Client: My target is a DUF2442 domain-containing protein from the Bacteroidota/Chlorobiota group: MSKLLNTEITIVKYKIVPSKFGGNRLDLQIKLNGELRVTWTSSEVLIGMIKDIPAEGFPFSTIIKKVNDQHYEFT

My starting antibody Fv, numbered sequentially along each chain, is: VH: EVQLQQSGAELVKAGASVKLSCPASGLRFEYGYFHWVKQRPEQGLEWIGRIRPRYGDTKFDPKFQGKATITADTSSNTAYLQLSSLTSEDTAVYYCARGIVRYIFYWGQGTTLTVSS VL: DIQMTQSSSSFSVSLGDRVTITCKATEDINNRLAWYQQKPGSAPRLLISGAKTLRTGVPSRFSGSGSGKDYTLSITSLQTEDVATYYCQQNLSSVYTFGGGTKLEIK

Predicted structure:
């Protein structure tokens, strides 16, 4: 995740799965420089934001930023 | 199902203030943005501003600085637009809209405000 | 702030026409552009995001193109349900701005 900060990426699809250590994990399929990759995060803010994006909102381009050195957000 | 159930039509005298409400359901209220958009009769859309309920921070088009105040109440899942010192130029339909990332996905039905002399 | 201009406020069109609506930004907005459709008495509806990405459920006769400052919405084989006003909107800035709108009218 940290390598992807402040870089424009395309979010293709996602899933939310239980983490083996408790809580939830957000798995993302992304496109970066024309290449499909998979990444993951446990960010509560990113999970909360993406759950409300309707299916027709995918794919979408974003820049993930760390806000106030505390939380990740799609921007 | 996401719903933005805007308050009903308002008739208000010039010089007064009004507070329009946008109760929201079917969404995670604090994890997105609420936008307000003005549309005068037979005119185009004007973006007023937005709020992030999680942090309470706002942004406005400079044209609405001093005219509009945007707030949100996470306990009632409601966004608000307050307009002050009303004139006939404020007669319009006001939309609340739900944004996530940089896109507005959901719109309320609009609230008609009529400012009388 | 970034201003958006739609040079035509209205077009007189016929069913089956190819219609092209233009939108120009005051600065490069790097495809941070949305197109909305609004029918009388209704709220706007998102058609295209990211300048070119057609929203699921929008007919394939709609398409978006352009880059930099200059963007276009195209409708091929116009249908009666496409009679509406179309707005572009930039979302590069945290202060969003709409174009003035382009209304399609049947001849």
């Amino acid at each position: 995740m940290s390598k992807l900060l402040n870089t424009e990426i395309t979010i293709v699809k996602y899933k939310i799965v239980p983490s083996k250590f408790g809580g939830n994990r957000l798995d993302l399929q992304i496109k970066l420089n024309g290449e499909l990759r998979v990444t993951w995060t446990s960010s509560e803010v990113l999970i909360g934001m993406i759950k409300d994006i309707p299916a027709e909102g995918f794919p979408f381009s974003t820049i993930i930023k760390k806000v106030n050195d505390q939380h990740y957000e799609f921007t | 199902e996401v719903q933005l159930q805007q308050s009903g039509a308002e008739l208000v005298k010039a010089g007064a203030s009004v507070k329009l409400s946008c109760p929201a359901s079917g969404l995670r209220f604090e994890y997105g943005y609420f936008h307000w958009v003005k549309q005068r009769p037979e005119q185009g859309l004007e973006w007023i501003g937005r709020i992030r309920p999680r942090y309470g921070d706002t942004k406005f088009d400079p044209k609405f600085q001093g005219k509009a105040t945007i707030t949100a109440d996470t306990s009632s899942n409601t966004a608000y637009l307050q307009l002050s010192s009303l004139t006939s130029e404020d007669t319009a339909v006001y939309y609340c809209a739900r944004g996530i990332v940089r896109y507005i996905f959901y719109w309320g039905q609009g609230t008609t405000l009529t400012v009388s002399s | 702030d970034i201003q958006m201009t739609q040079s035509s406020s209205s077009f007189s069109v016929s069913l089956g026409d190819r219609v092209t609506i233009t939108c120009k930004a005051t600065e490069d907005i790097n495809n941070r552009l949305a197109w909305y459709q609004q029918k009388p008495g209704s709220a706007p509806r998102l058609l295209i995001s990211g300048a070119k990405t057609l929203r699921t459920g929008v007919p394939s006769r709609f398409s978006g193109s352009g880059s930099g400052k200059d963007y276009t919405l195209s409708i091929t084989s116009l249908q009666t349900e496409d009679v509406a006003t179309y707005y572009c909107q930039q979302n590069l800035s945290s202060v969003y701005t709409f174009g003035g709108g382009t209304k399609l009218e049947i001849k």

Where does it sit?

Consultant: On a helical stretch spanning target E44 to G57, plus nearby residues including F60 and E73. The heavy chain covers the nonpolar parts, while arginines pair with target E8, D52 and E73. Nothing here is measured: every structure and binding effect is a model's prediction.

Client: Which binds more tightly, heavy Y31→F or the starting design?

Consultant: Neither; the predictions look equivalent. This CDR-H1 ring still lies against target V45, G48 and M49, and now reaches E44, so its hydroxyl seems dispensable.

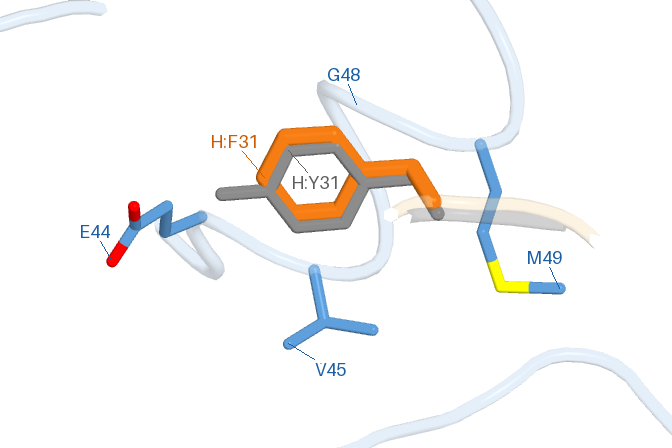
Heavy Y31→F by target E44, V45, G48 and M49, with the old side chain gray, the new orange and the target blue. The close-ups each come from a single predicted structure, whose polar contacts are dashed; the description keeps to bonds found in a majority of the models.

Client: Does heavy R28→H/R52→D weaken or strengthen association?

Consultant: Neither, as modelled. In CDR-H1, histidine trades a salt bridge to target D52 for hydrogen bonding, and heavy R98 loses its bridge there too. The CDR-H2 aspartate abandons target E73, but heavy R54 takes over that pairing, perhaps compensating.

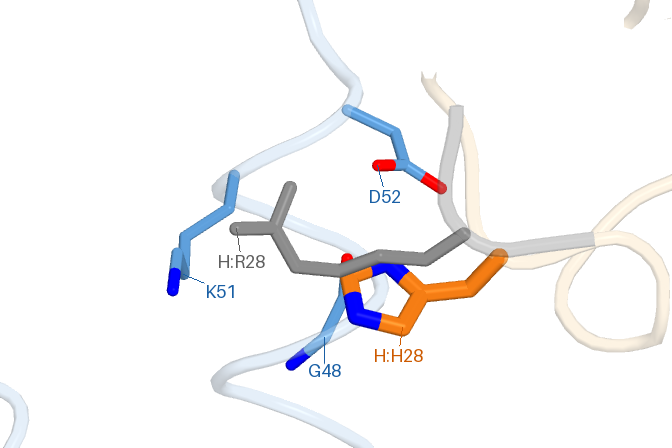
Heavy R28→H by target G48, K51 and D52.

Client: Would heavy Y103→W/Y106→F make the binder worse or better?

Consultant: Neither is predicted. In CDR-H3, tryptophan only grazes target F60, as tyrosine does, while phenylalanine leaves target P54 and just brushes D52.

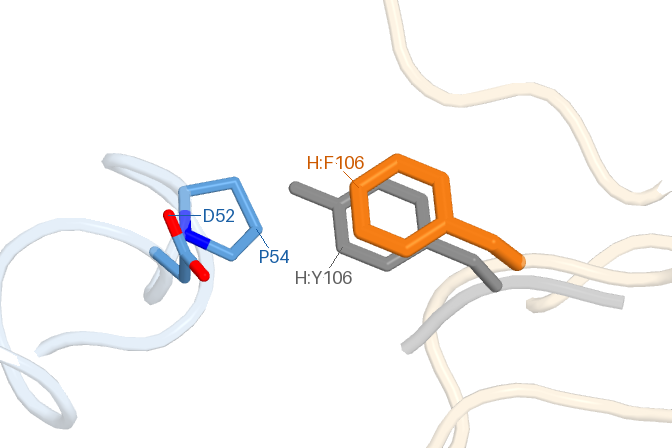
Heavy Y106→F by target D52 and P54.

Client: Would light N30→D bind less well?

Consultant: No, about as well in the model. CDR-L1 loses a faint contact with target E8, which aspartate might repel. Small shifts elsewhere bring no net gain.

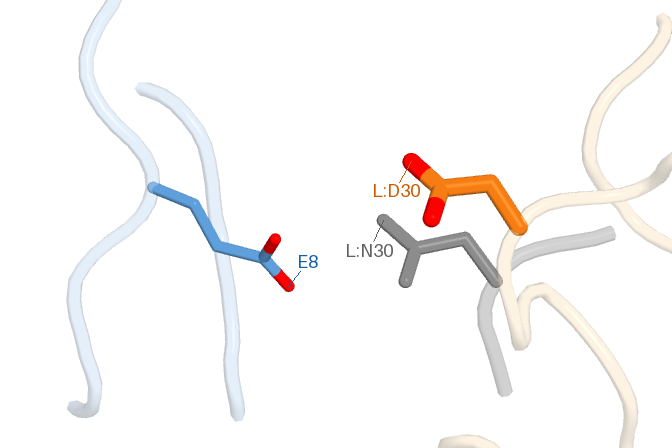
Light N30→D by target E8.

Client: Is binding impaired by heavy Y31→R/light T56→M?

Consultant: Yes, it is predicted to be. The mutant has no reliable pose, so its contacts are unknown. Arginine may suit the nonpolar patch at target V45 and M49 poorly, but the CDR-L2 substitution beside target E56 could also be responsible.

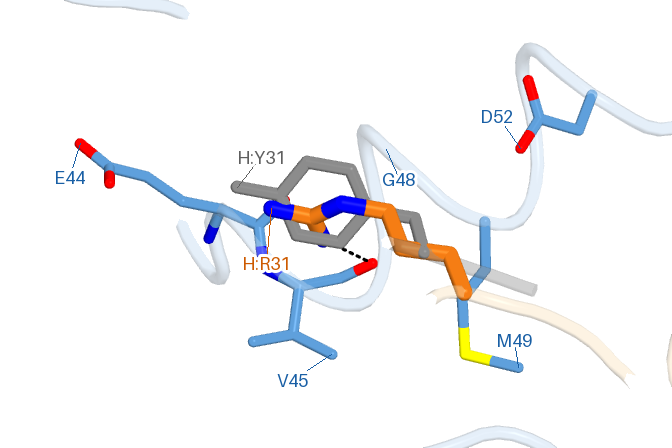
Heavy Y31→R by target E44, V45, G48, M49 and D52.

Client: What is the expected effect of heavy R28→L?

Consultant: None. Leucine keeps the packing against target G48, K51 and D52 and the backbone hydrogen bond to D52. Losing the salt bridge may be offset by removing a positive charge near target K51.

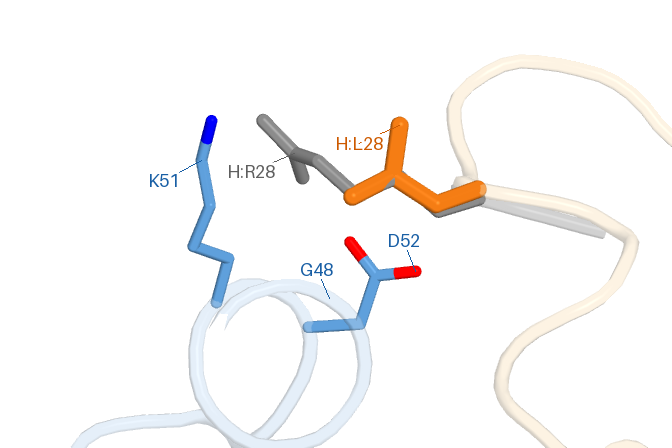
Heavy R28→L by target G48, K51 and D52.

Client: Which binds more tightly, light R32→K/R55→Q or the starting design?

Consultant: The mutant, by prediction, so it becomes the current lead. Lysine preserves CDR-L1's salt bridge to target E8, while glutamine in CDR-L2 has less contact with target E56 than arginine. Heavy Y106 gains a hydrogen bond to the target D52 backbone, which may help, but neither substitution can be credited alone.

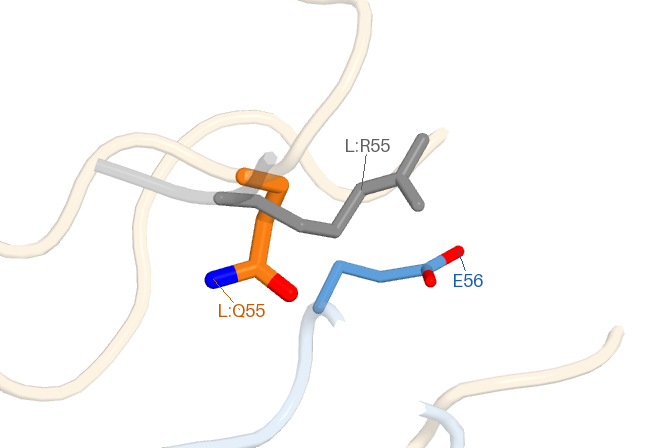
Light R55→Q by target E56.

Client: Does heavy R28→K/Y55→P weaken or strengthen the current lead?

Consultant: Neither, in the model. Lysine retains only the backbone hydrogen bond to target D52, and proline gives up CDR-H2's hold on target H71 and E73. New hydrogen bonds from light Q55 to the target backbone at E56 and G57 may compensate.

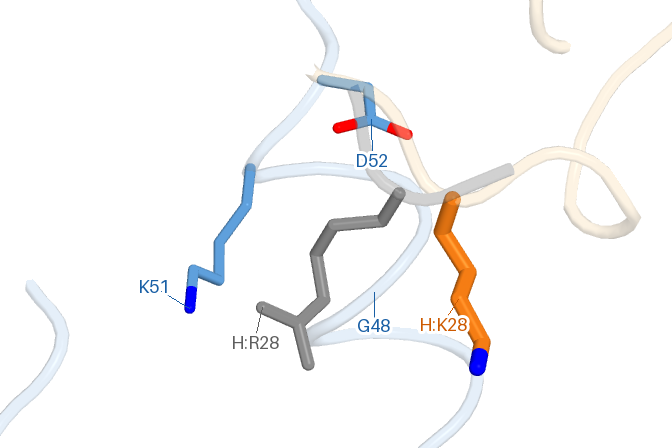
Heavy R28→K by target G48, K51 and D52.

Client: Would light Q55→I make it worse or better?

Consultant: Neither is expected. Isoleucine rests against target E56 and G57, and light T56 gains hydrogen bonds to the target backbone, yet the closer fit brings no advantage.

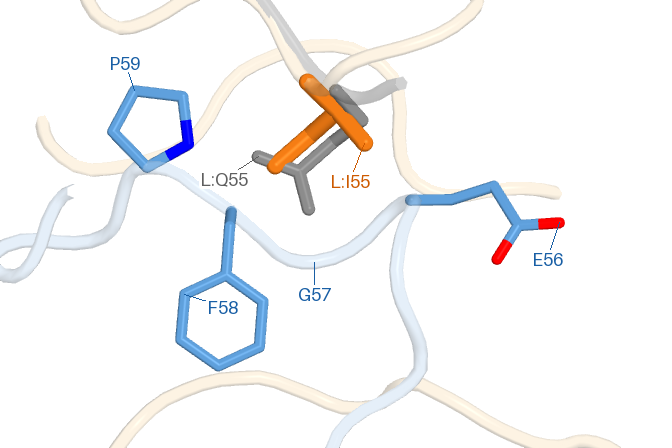
Light Q55→I by target E56, G57, F58 and P59, with the old binder laid onto the new pose.

Client: Would heavy Y55→H/F105→Y bind less well?

Consultant: No, the prediction is about level. Histidine keeps a hydrogen bond to target E73 but releases H71. In CDR-H3, tyrosine covers target I53, P54 and G57 just as phenylalanine does, so a hydroxyl appears to fit.

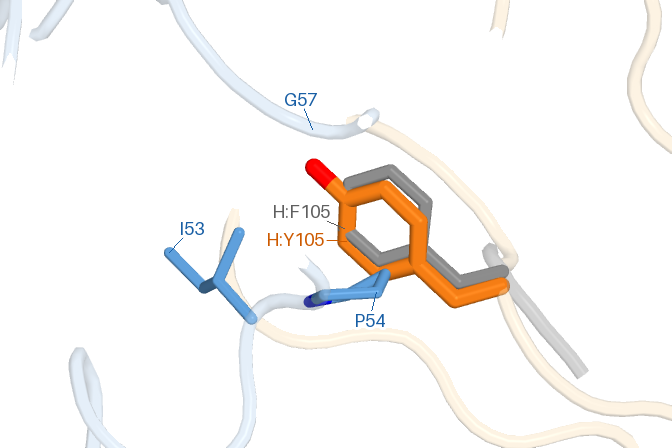
Heavy F105→Y by target I53, P54 and G57.

Client: Is binding impaired by heavy R102→K/light Q55→M?

Consultant: No, modelled binding is preserved. The CDR-H3 lysine settles closer against target T75, and methionine lies against target G57. Light position 55 seems to accept both polar and nonpolar side chains.

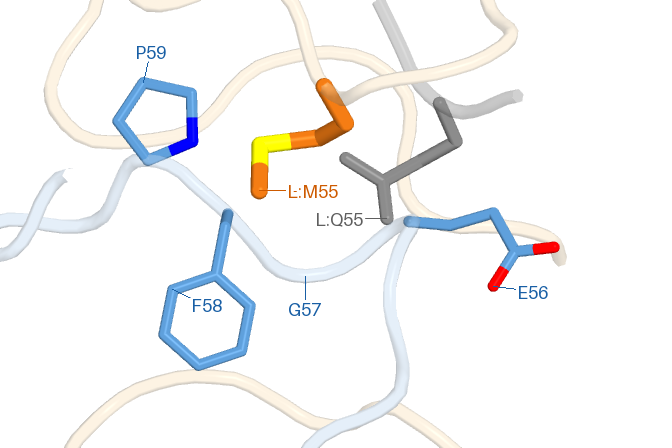
Light Q55→M by target E56, G57, F58 and P59.

Client: What should I expect from heavy Y31→F/R52→K?

Consultant: No predicted effect. Both substitutions conserve the chemistry: the ring still covers target V45, G48 and M49, and lysine maintains the salt bridge to target E73.

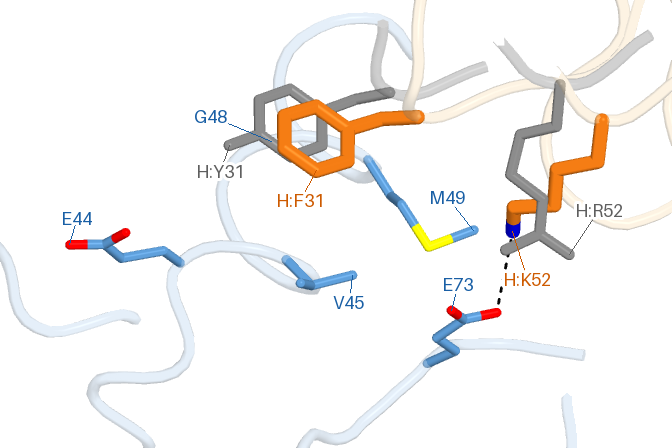
Heavy Y31→F/R52→K by target E44, V45, G48, M49 and E73.

Client: Which binds more tightly, light T56→H or the current lead?

Consultant: They are predicted to be equivalent. Histidine leans on target E56 as threonine does, suggesting room for a larger side chain but no reward.

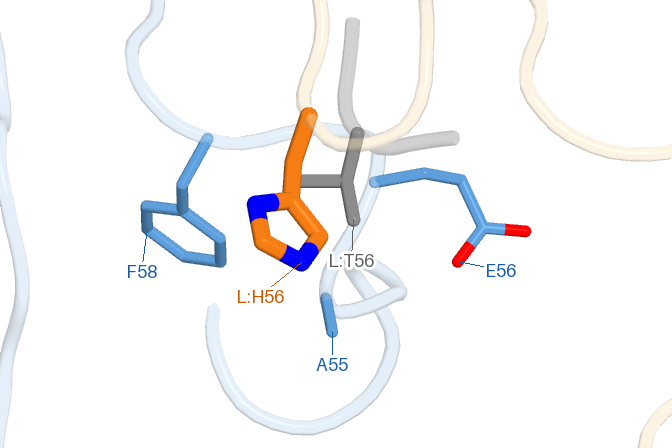
Light T56→H by target A55, E56 and F58, with the old binder laid onto the new pose.

Client: Does light K52→S/V95→P weaken or strengthen association?

Consultant: It strengthens predicted binding greatly, and this mutant is now the current lead. Neither position, in CDR-L2 and CDR-L3 respectively, has a steady target contact before or after. Elsewhere, heavy Y33 replaces heavy Y55 at target E73, heavy I100 moves from target D52 to F60, and heavy L27 meets target D52. Proline might stiffen its loop and help seat the heavy chain, but the two substitutions cannot be separated.

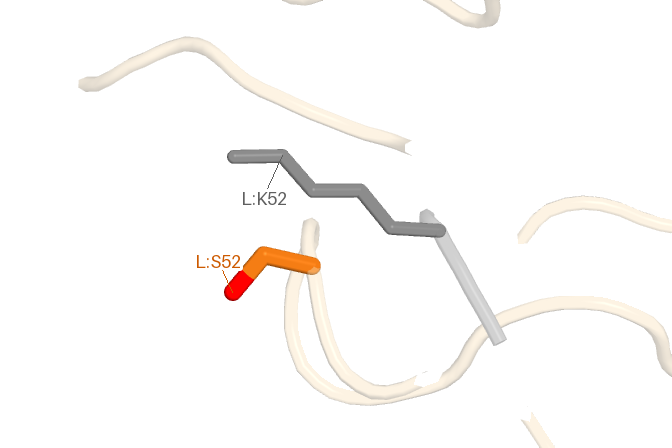
Light K52→S, with no target residue close enough to draw.

Client: Would heavy E30→I make it worse or better?

Consultant: Better, the model says, and it joins the current lead. Neither side chain at this CDR-H1 position makes lasting contact with the target, so contacts don't explain the gain. Removing a negative charge facing an acidic site is one possibility.

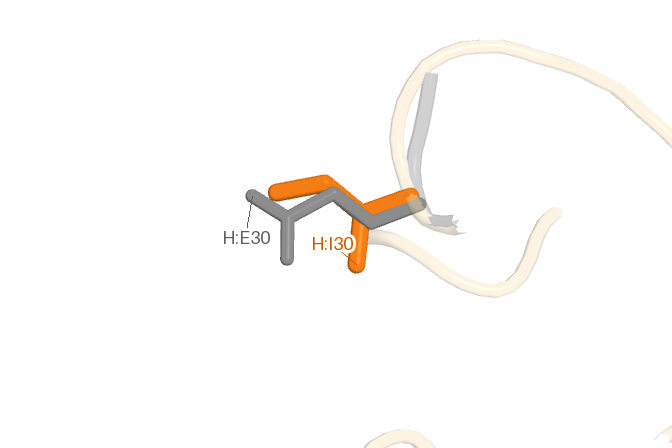
Heavy E30→I, with no target residue close enough to draw.

Client: Would heavy F105→L bind less well?

Consultant: Yes, far less well by prediction. Leucine still meets target I53 and P54 but no longer G57. Heavy I100 also leaves target F60, and heavy Y33 loses its hydrogen bond to target E73. Since tyrosine is tolerated in an earlier mutant, a broad, flat ring probably matters more here than hydrophobicity alone.

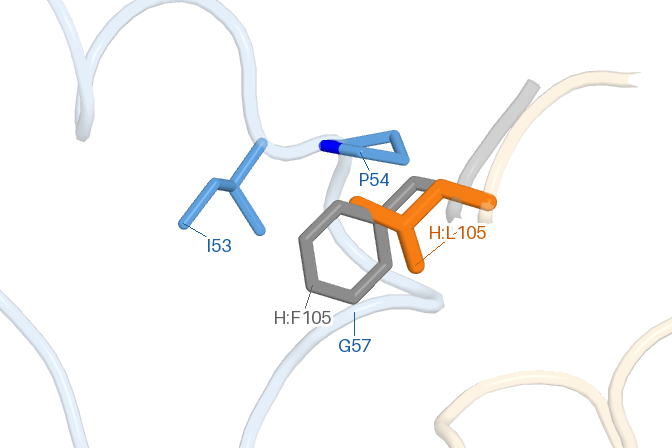
Heavy F105→L by target I53, P54 and G57.

Client: Is binding impaired by heavy G56→D?

Consultant: Yes, predicted binding falls sharply. Neither residue holds a target contact, but heavy Y55 again takes target E73 from heavy Y33. CDR-H2 may need glycine's backbone freedom, or the added charge may be unwelcome.

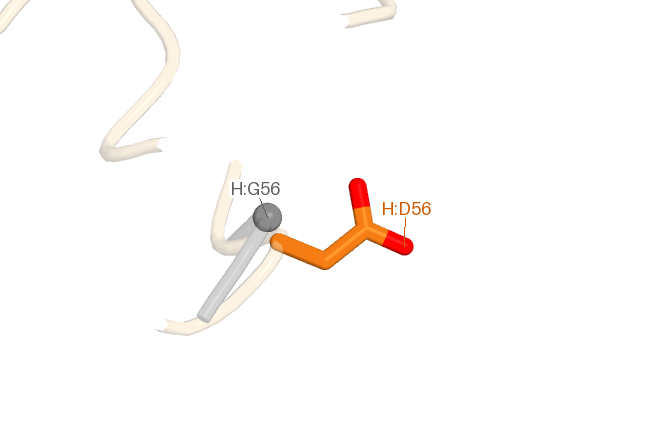
Heavy G56→D, with no target residue close enough to draw.

Client: Which design is best overall?

Consultant: The one carrying heavy E30→I and light R32→K/K52→S/R55→Q/V95→P. Its interface is confidently modelled, and it is predicted to bind far better than the start: VH: EVQLQQSGAELVKAGASVKLSCPASGLRFIYGYFHWVKQRPEQGLEWIGRIRPRYGDTKFDPKFQGKATITADTSSNTAYLQLSSLTSEDTAVYYCARGIVRYIFYWGQGTTLTVSS VL: DIQMTQSSSSFSVSLGDRVTITCKATEDINNKLAWYQQKPGSAPRLLISGASTLQTGVPSRFSGSGSGKDYTLSITSLQTEDVATYYCQQNLSSPYTFGGGTKLEIK

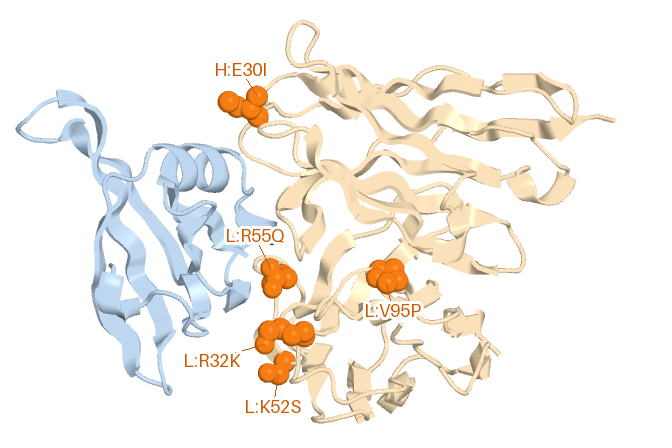
The final complex, with the target pale blue, the binder pale orange and side chains that differ from the start as orange spheres.

Client: So what does this target want from a binder?

Consultant: The predictions favor aromatic rings at heavy 105, over target I53, P54 and G57, and at heavy 31, over target V45, G48 and M49. Phenylalanine or tyrosine serves at either. Heavy I100 adds nonpolar cover for target M49 and F60.

Around that core, positive side chains meet the target's acids: light K32 at E8, heavy R28 and R98 at D52, and heavy R52 at E73, which heavy Y33 also hydrogen-bonds. Heavy 28 and 52 nonetheless tolerate replacement. Heavy Y106 and light Q55 and T56 hydrogen-bond to the target backbone, though those light positions accept other residues.

Away from direct contact, the predictions favor isoleucine at heavy 30, glycine at heavy 56, and light S52 together with P95. They disfavor leucine at heavy 105, aspartate at heavy 56, and heavy R31 combined with light M56.